Shaping a minibinder for a bacterial response regulator

A tyrosine stands out at this site on a bacterial response regulator, near a nonpolar helical patch and several positively charged side chains.

Target sequence: MNSDYILSIEDNNTDIVLMNRIFKKSIPEFAIKHITDGQEAMAYVESETFRSHLPKLILLDIKVPKLNGLEILKRFRKKEEFQAIPVVMMSSSDRKDEIEKAYELGANSFMEKPRTYPELSKALPALINYWIVYNK

Starting binder, 72 residues: HDEEADEDIRILESLFQQAVDEYRKNGGKGRKEILRRFQNLYDAFADDLKDNEKALKKIRSIYKKFLREVNQ

This is the structural model for those sequences.
Amino acid sequence: MNSDYILSIEDNNTDIVLMNRIFKKSIPEFAIKHITDGQEAMAYVESETFRSHLPKLILLDIKVPKLNGLEILKRFRKKEEFQAIPVVMMSSSDRKDEIEKAYELGANSFMEKPRTYPELSKALPALINYWIVYNK
Amino acid sequence: HDEEADEDIRILESLFQQAVDEYRKNGGKGRKEILRRFQNLYDAFADDLKDNEKALKKIRSIYKKFLREVNQ
Repeated sequence: MNSDYILSIEDNNTDIVLMNRIFKKSIPEFAIKHITDGQEAMAYVESETFRSHLPKLILLDIKVPKLNGLEILKRFRKKEEFQAIPVVMMSSSDRKDEIEKAYELGANSFMEKPRTYPELSKALPALINYWIVYNK
Repeated sequence: HDEEADEDIRILESLFQQAVDEYRKNGGKGRKEILRRFQNLYDAFADDLKDNEKALKKIRSIYKKFLREVNQ
């Protein structure tokens, strides 16, 4: 039986390693799948693999190579069949224009990435539990 | 030997070596950010290995080497 999973779209290798370890320690009931390239991410969400096993949540970094996260969000939200999947935008900054654009394009939430491991280790499980367990 | 701890040590050491190599190839730009990122990695691995004194000693040594190489 496949585990419920979160789709993470971002290319920062240290963040990927941190997130994997936090998931294993704090929320091991969920798998996390990382895609590090915006074009690869679009190909994946258009694939039969994606359609046959949808993520519970998408974590989408604004800055990814080849196709930035705001453009990915825009294209993903045009796919009416996937509209119920929550998308949380992730950024290392809190620029107001990026936040406003993310919500305009249909993000469910915007999270400035915590800068320290202790903060991330608390914030990430809280985010996942809200969107997957508590949000209806 | 705990096989999972040995794997963690290898992963951490590889990431630190890659970071040093990229930092030097990049002419030493972004020192504050690389230190921040790799402090976070060290903290995560140390927390996961907190009950394994041998592994903690090893990753502390790897981290100290990284700090010396980034500060050169």

The binder meets the target mainly through its second helix. Every structure and effect here comes from comparing computer predictions, and none is measured. Each mutant is made from the incumbent, the best design so far, and judged against it.

Consider L41→K, where the binder's leucine rests on target T14, V17 and L18. Does it raise, lower or preserve predicted binding? It lowers it sharply, and no reliable complex emerges. A charge is probably costly to bury in this largely nonpolar patch.

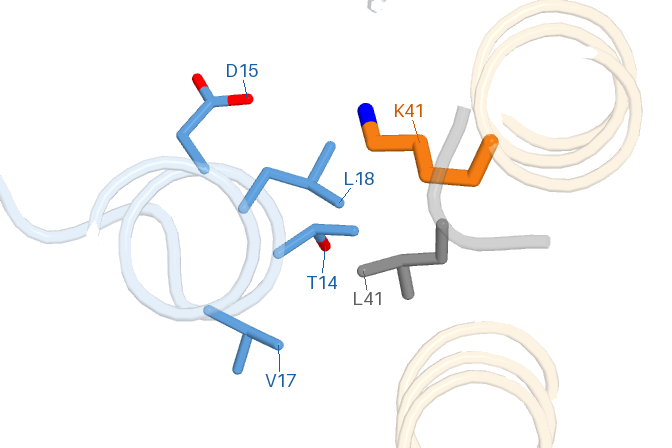
L41→K beside target T14, D15, V17 and L18, with the old side chain gray, the new one orange and target residues blue. Only one of the repeated predictions is pictured each time, with dashes for its possible hydrogen bonds; the discussion ignores those that don't recur across predictions.

Binder D8 forms a salt bridge with target R21, while binder R36 lies against target R115 and hydrogen-bonds to its backbone. Weaker or stronger with D8→G and R36→H? Much weaker, by prediction, with no trustworthy pose. Glycine cannot pair with a charge and histidine lacks arginine's reach, so either could be responsible.

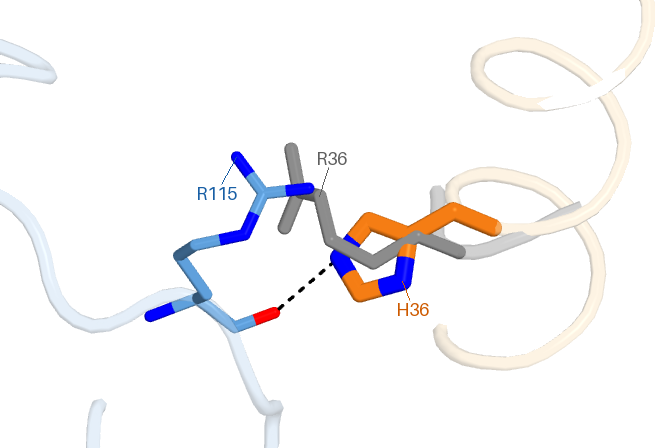
R36→H beside target R115.

Binder R37 hydrogen-bonds to target N12, N13 and T14, D43 leans on target Y117, and K50 sits near the like-charged target K25. Do R37→E, D43→L and K50→Q make the binder stickier? No, it is predicted to be far less sticky. E37 still bonds to N12 and T14, but L43 and Q50 find no lasting partner. Binder E33 also loses its salt bridge to target R115, and R36 its packing there. No single replacement can be blamed.

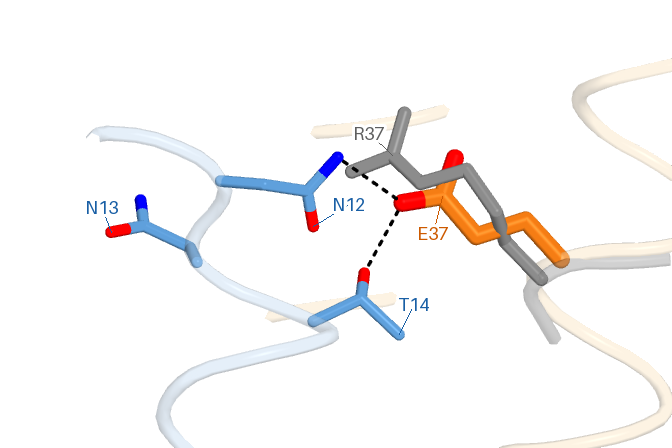
R37→E beside target N12, N13 and T14.

What is the call on L41→S, at the binder leucine covering target T14, V17 and L18: keep, cut or indifferent? Cut, as predicted binding worsens greatly. The binder finds no convincing placement, probably because serine is too small and polar to cover the patch.

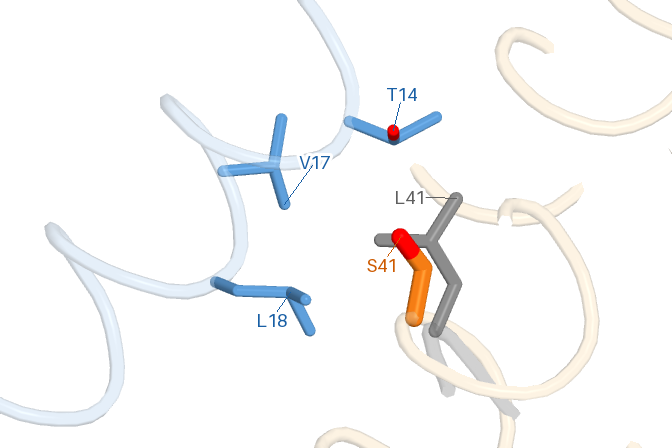
L41→S beside target T14, V17 and L18, with the mutant laid onto the earlier design's pose.

Binder F38 touches target T14, and D48 pairs with target R21. Is binding better with F38→L and D48→F? No, it is predicted to be worse. F48 settles against target L18, R21 and Y117, but L38 loses contact, and binder E33 and R36 lose bonds to target R115. The added packing, even with a new salt bridge from binder E4 to target K24, apparently cannot repay the lost polar contacts.

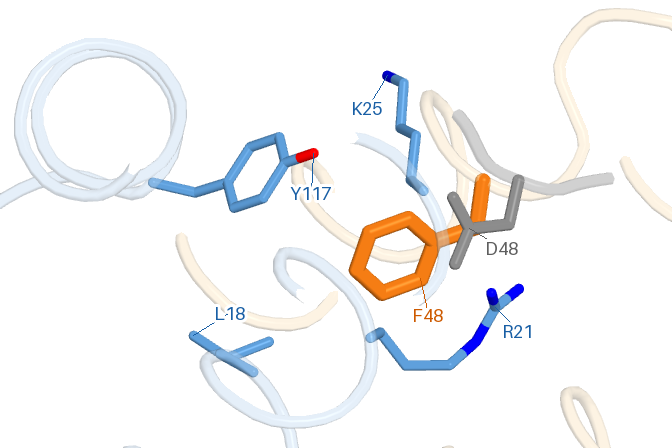
D48→F beside target L18, R21, K25 and Y117.

Take I11→E and D43→L, where binder I11 has no steady partner and D43 rests on target Y117. Does predicted binding rise, fall or hold? It rises, and this mutant becomes the incumbent with both replacements. E11 adds a salt bridge to target R21, while L43 and now binder D47 lie against Y117. The new charge pair is a plausible cause, though the two replacements are not separated.

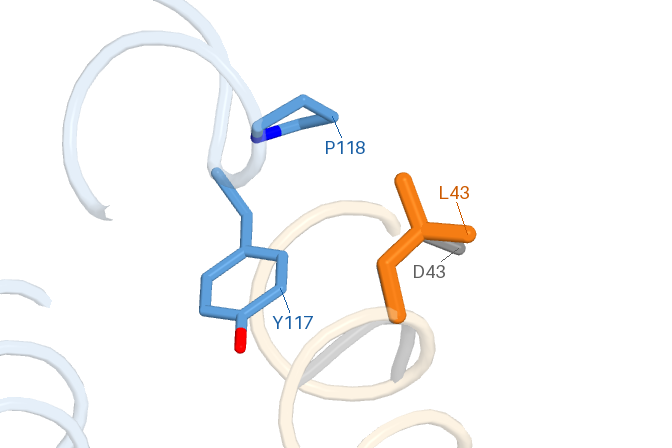
D43→L beside target Y117 and P118.

Binder D8 pairs with target R21, F45 contacts target V17 and R21, and D47 engages target K25 and Y117. Weaker or stronger with D8→Q, F45→Y and D47→S? Neither, in the prediction, so the incumbent stays. Q8 hydrogen-bonds to R21, S47 does likewise to K25, and Y45 still lies against R21. Hydrogen bonds may be standing in for salt bridges, with binder E11 still supplying a negative charge near R21.

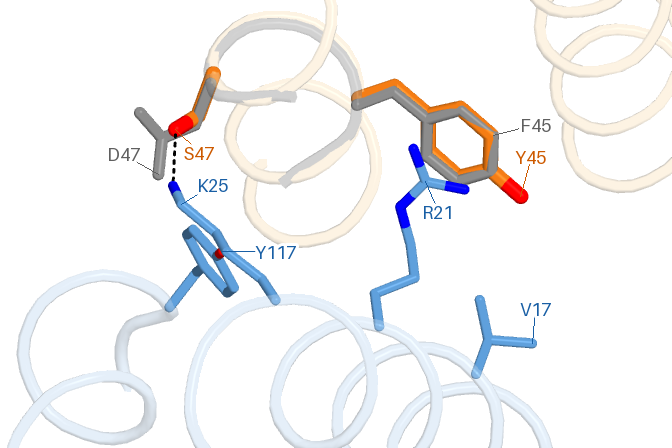
D47→S and F45→Y beside target V17, R21, K25 and Y117.

Does L41→S, again removing the leucine on target T14, V17 and L18, make the current incumbent stickier? No, far less sticky by prediction. Serine only grazes T14 and L18, and binder D47 lets go of target Y117. The same large loss in two backgrounds suggests that this position needs nonpolar bulk.

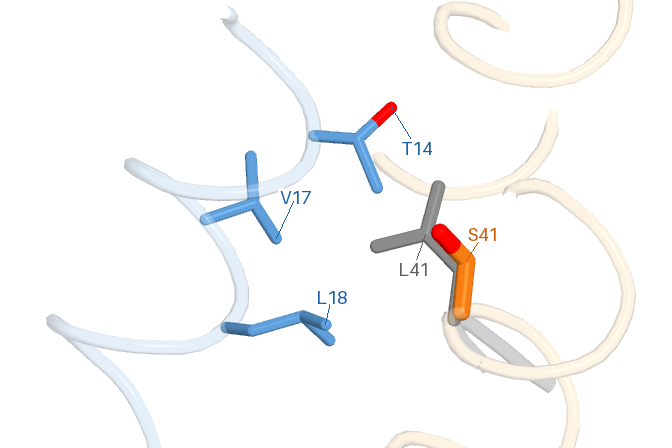
L41→S beside target T14, V17 and L18.

Binder L43 lies against target Y117. Keep, cut or indifferent on L43→Q? Keep, since predicted binding improves, and Q43 is carried forward. Glutamine still rests on the ring, and no new contact explains the gain. Perhaps an uncharged polar tip suits a partly exposed position.

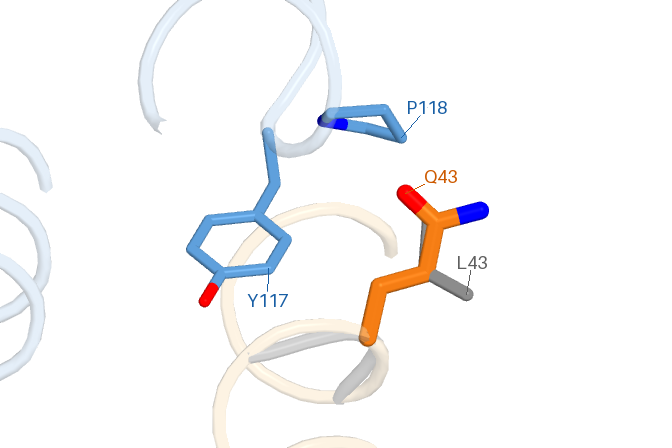
L43→Q beside target Y117 and P118.

Binder L15 sits on target V17, and D48 now pairs with both target R21 and K25. Do L15→I and D48→A give better binding? No, the prediction is far worse. I15 keeps the contact with V17, whereas A48 scarcely reaches R21. The missing salt bridges are the likelier cause, although isoleucine may contribute.

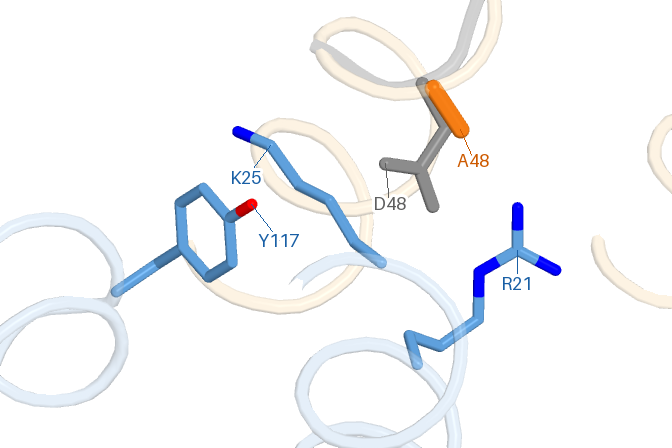
D48→A beside target R21, K25 and Y117.

Consider H1→S, E13→D and R37→E. Binder H1 and E13 have no steady target contact, and R37 now only rests on target T14. Is predicted binding raised, lowered or preserved? Raised, and all three enter the incumbent. S1 and D13 stay off the interface, while E37 hydrogen-bonds to target N12 and T14. Those bonds may explain the gain, but R37→E also appears in an earlier losing mutant, so its value may depend on the surrounding sequence.

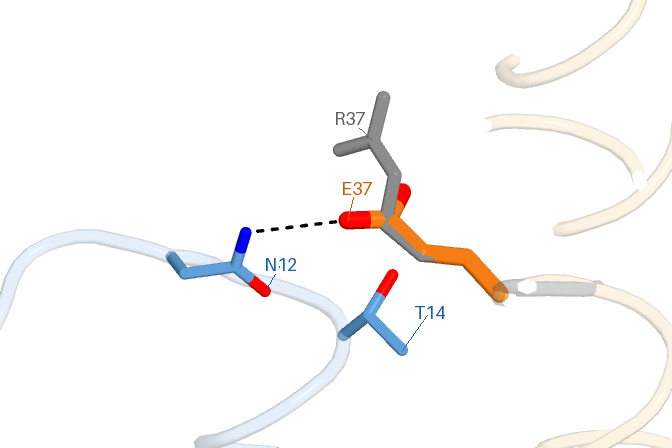
R37→E beside target N12 and T14.

Binder D8 and E11 both pair with target R21, and R36 grips target R115. Stronger or weaker with D8→E, E11→L and R36→T? Much weaker, as modelled. E8 preserves its salt bridge, but L11 only brushes R21 and T36 hardly meets R115. Losing a charge pair and a backbone hydrogen bond together probably accounts for the drop.

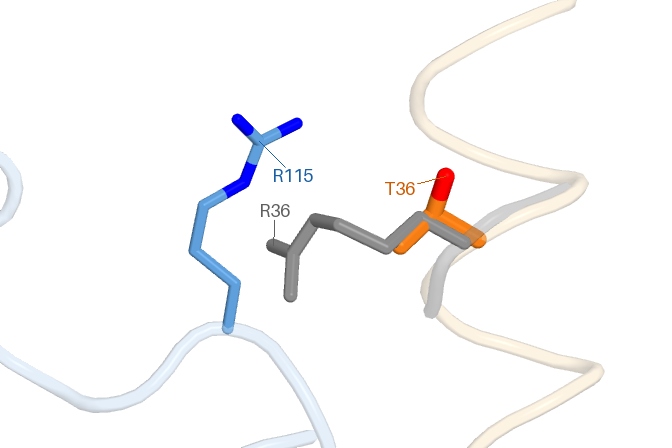
R36→T beside target R115.

Binder A44 sits against target Y117, while binder Q17 and N71 have no steady partners. Do Q17→K, A44→L and N71→S make a stickier binder? No, it is expected to be far less sticky, and no dependable complex forms in the model. Only position 44 is at the interface, so crowding by leucine is the natural suspect, though unproven.

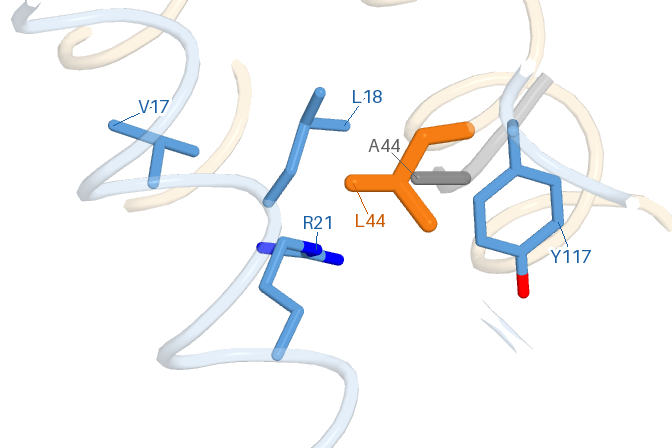
A44→L beside target V17, L18, R21 and Y117.

Binder L41 covers target T14, V17 and L18, Q43 rests on target Y117, and D48 pairs with target R21 and K25. What is the call on L41→I, Q43→E and D48→Y? Cut, for predicted binding falls steeply. I41 misses L18, E43 only skims Y117 and target P118, and Y48 trades its salt bridges for packing on target K24 and K25. Several anchors appear to loosen at once, so isoleucine alone cannot be judged.

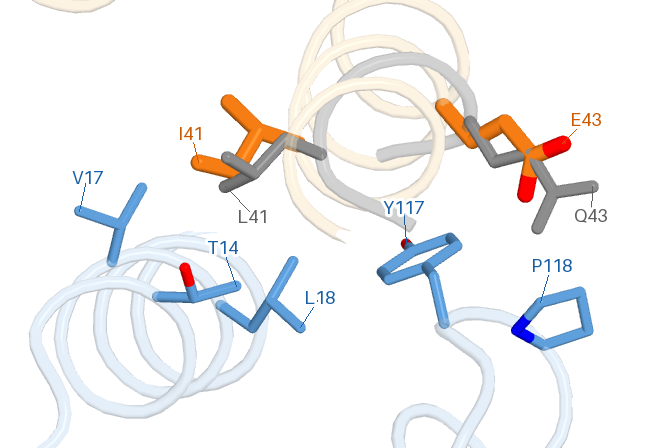
L41→I and Q43→E beside target T14, V17, L18, Y117 and P118.

Binder R36 hydrogen-bonds to the backbone of target R115, and N40 to that of R115 and Y117 while nestling against target T116 and Y117. Is binding better with R36→M and N40→G? No, it is predicted to be far worse. M36 loses contact, G40 hardly reaches Y117, and binder Q43 leaves the ring. Neither replacement has a side chain able to restore the backbone bonds, which probably frees this edge of the interface.

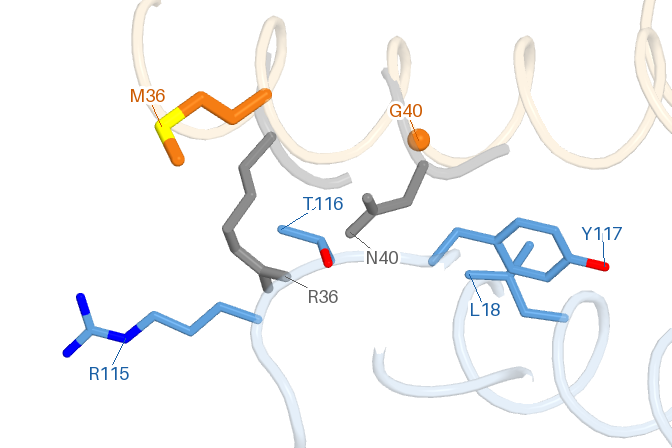
N40→G and R36→M beside target L18, R115, T116 and Y117.

Take A44→E and F45→L, at binder residues resting on target Y117 and R21, respectively. Does predicted binding rise, fall or hold? It falls a long way, leaving no credible pose. As with leucine, a larger residue at 44 may not fit, though losing the ring at 45 could also matter.

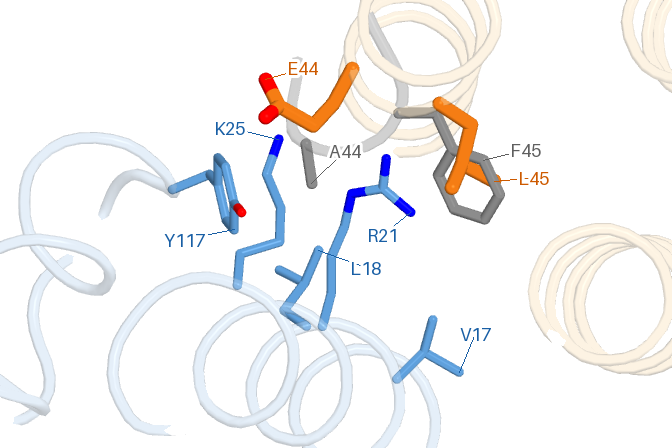
A44→E and F45→L beside target V17, L18, R21, K25 and Y117.

Binder E37 bonds to target N12 and T14, D47 pairs with target K25, and D48 with target R21 and K25. Weaker or stronger with E37→Q, D47→W and D48→I? Far weaker, by prediction. The binder shifts, putting W47 on target Y117 and P118 and I48 on R21 and Y117, while Q37 keeps only a faint touch. Binder E11 loses its salt bridge and R36 its backbone bond. Nonpolar bulk seems to draw the binder out of register with its polar partners.

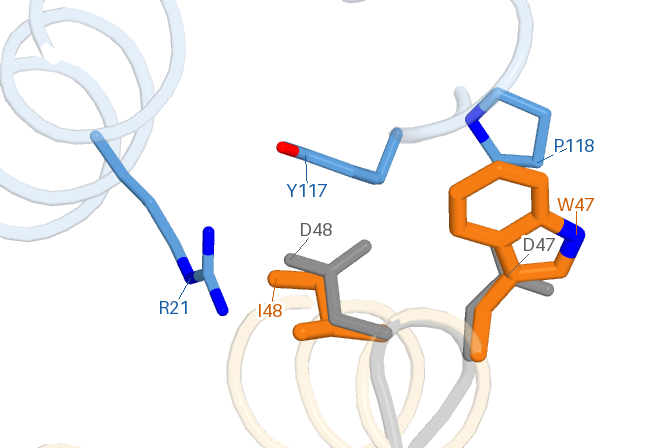
D48→I and D47→W beside target R21, Y117 and P118, with the old binder laid onto the new pose.

The best design overall carries H1→S, I11→E, E13→D, R37→E and D43→Q, the last by way of leucine. It has a confidently modelled interface and is predicted to bind far better than the start.

Final binder: SDEEADEDIRELDSLFQQAVDEYRKNGGKGRKEILREFQNLYQAFADDLKDNEKALKKIRSIYKKFLREVNQ

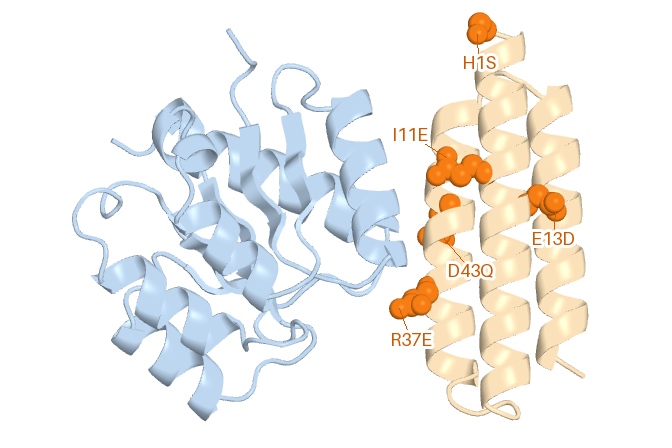
The whole final complex, with the target pale blue, the binder pale orange and side chains that differ from the start as orange spheres.

What does this target want from a binder? The predictions favor leucine at binder position 41, covering target T14, V17 and L18, and strongly disfavor lysine or serine there. Beside target Y117 they favor glutamine over leucine at 43 and a small alanine at 44.

The remaining preferences rest on combined replacements and are less certain. The predictions favor acids at binder 11 and 48, facing target R21 and K25, and R36 and N40 to hydrogen-bond to the target backbone from R115 to Y117. Glutamate at 37 can engage target N12 and T14, and an aromatic ring at 45 suits R21. Positions 8 and 47 appear to tolerate neutral hydrogen-bonding residues. The changes to avoid are enlarging 44, stripping the polar side chains from 36 and 40, and trading the charge at 48 for nonpolar contact.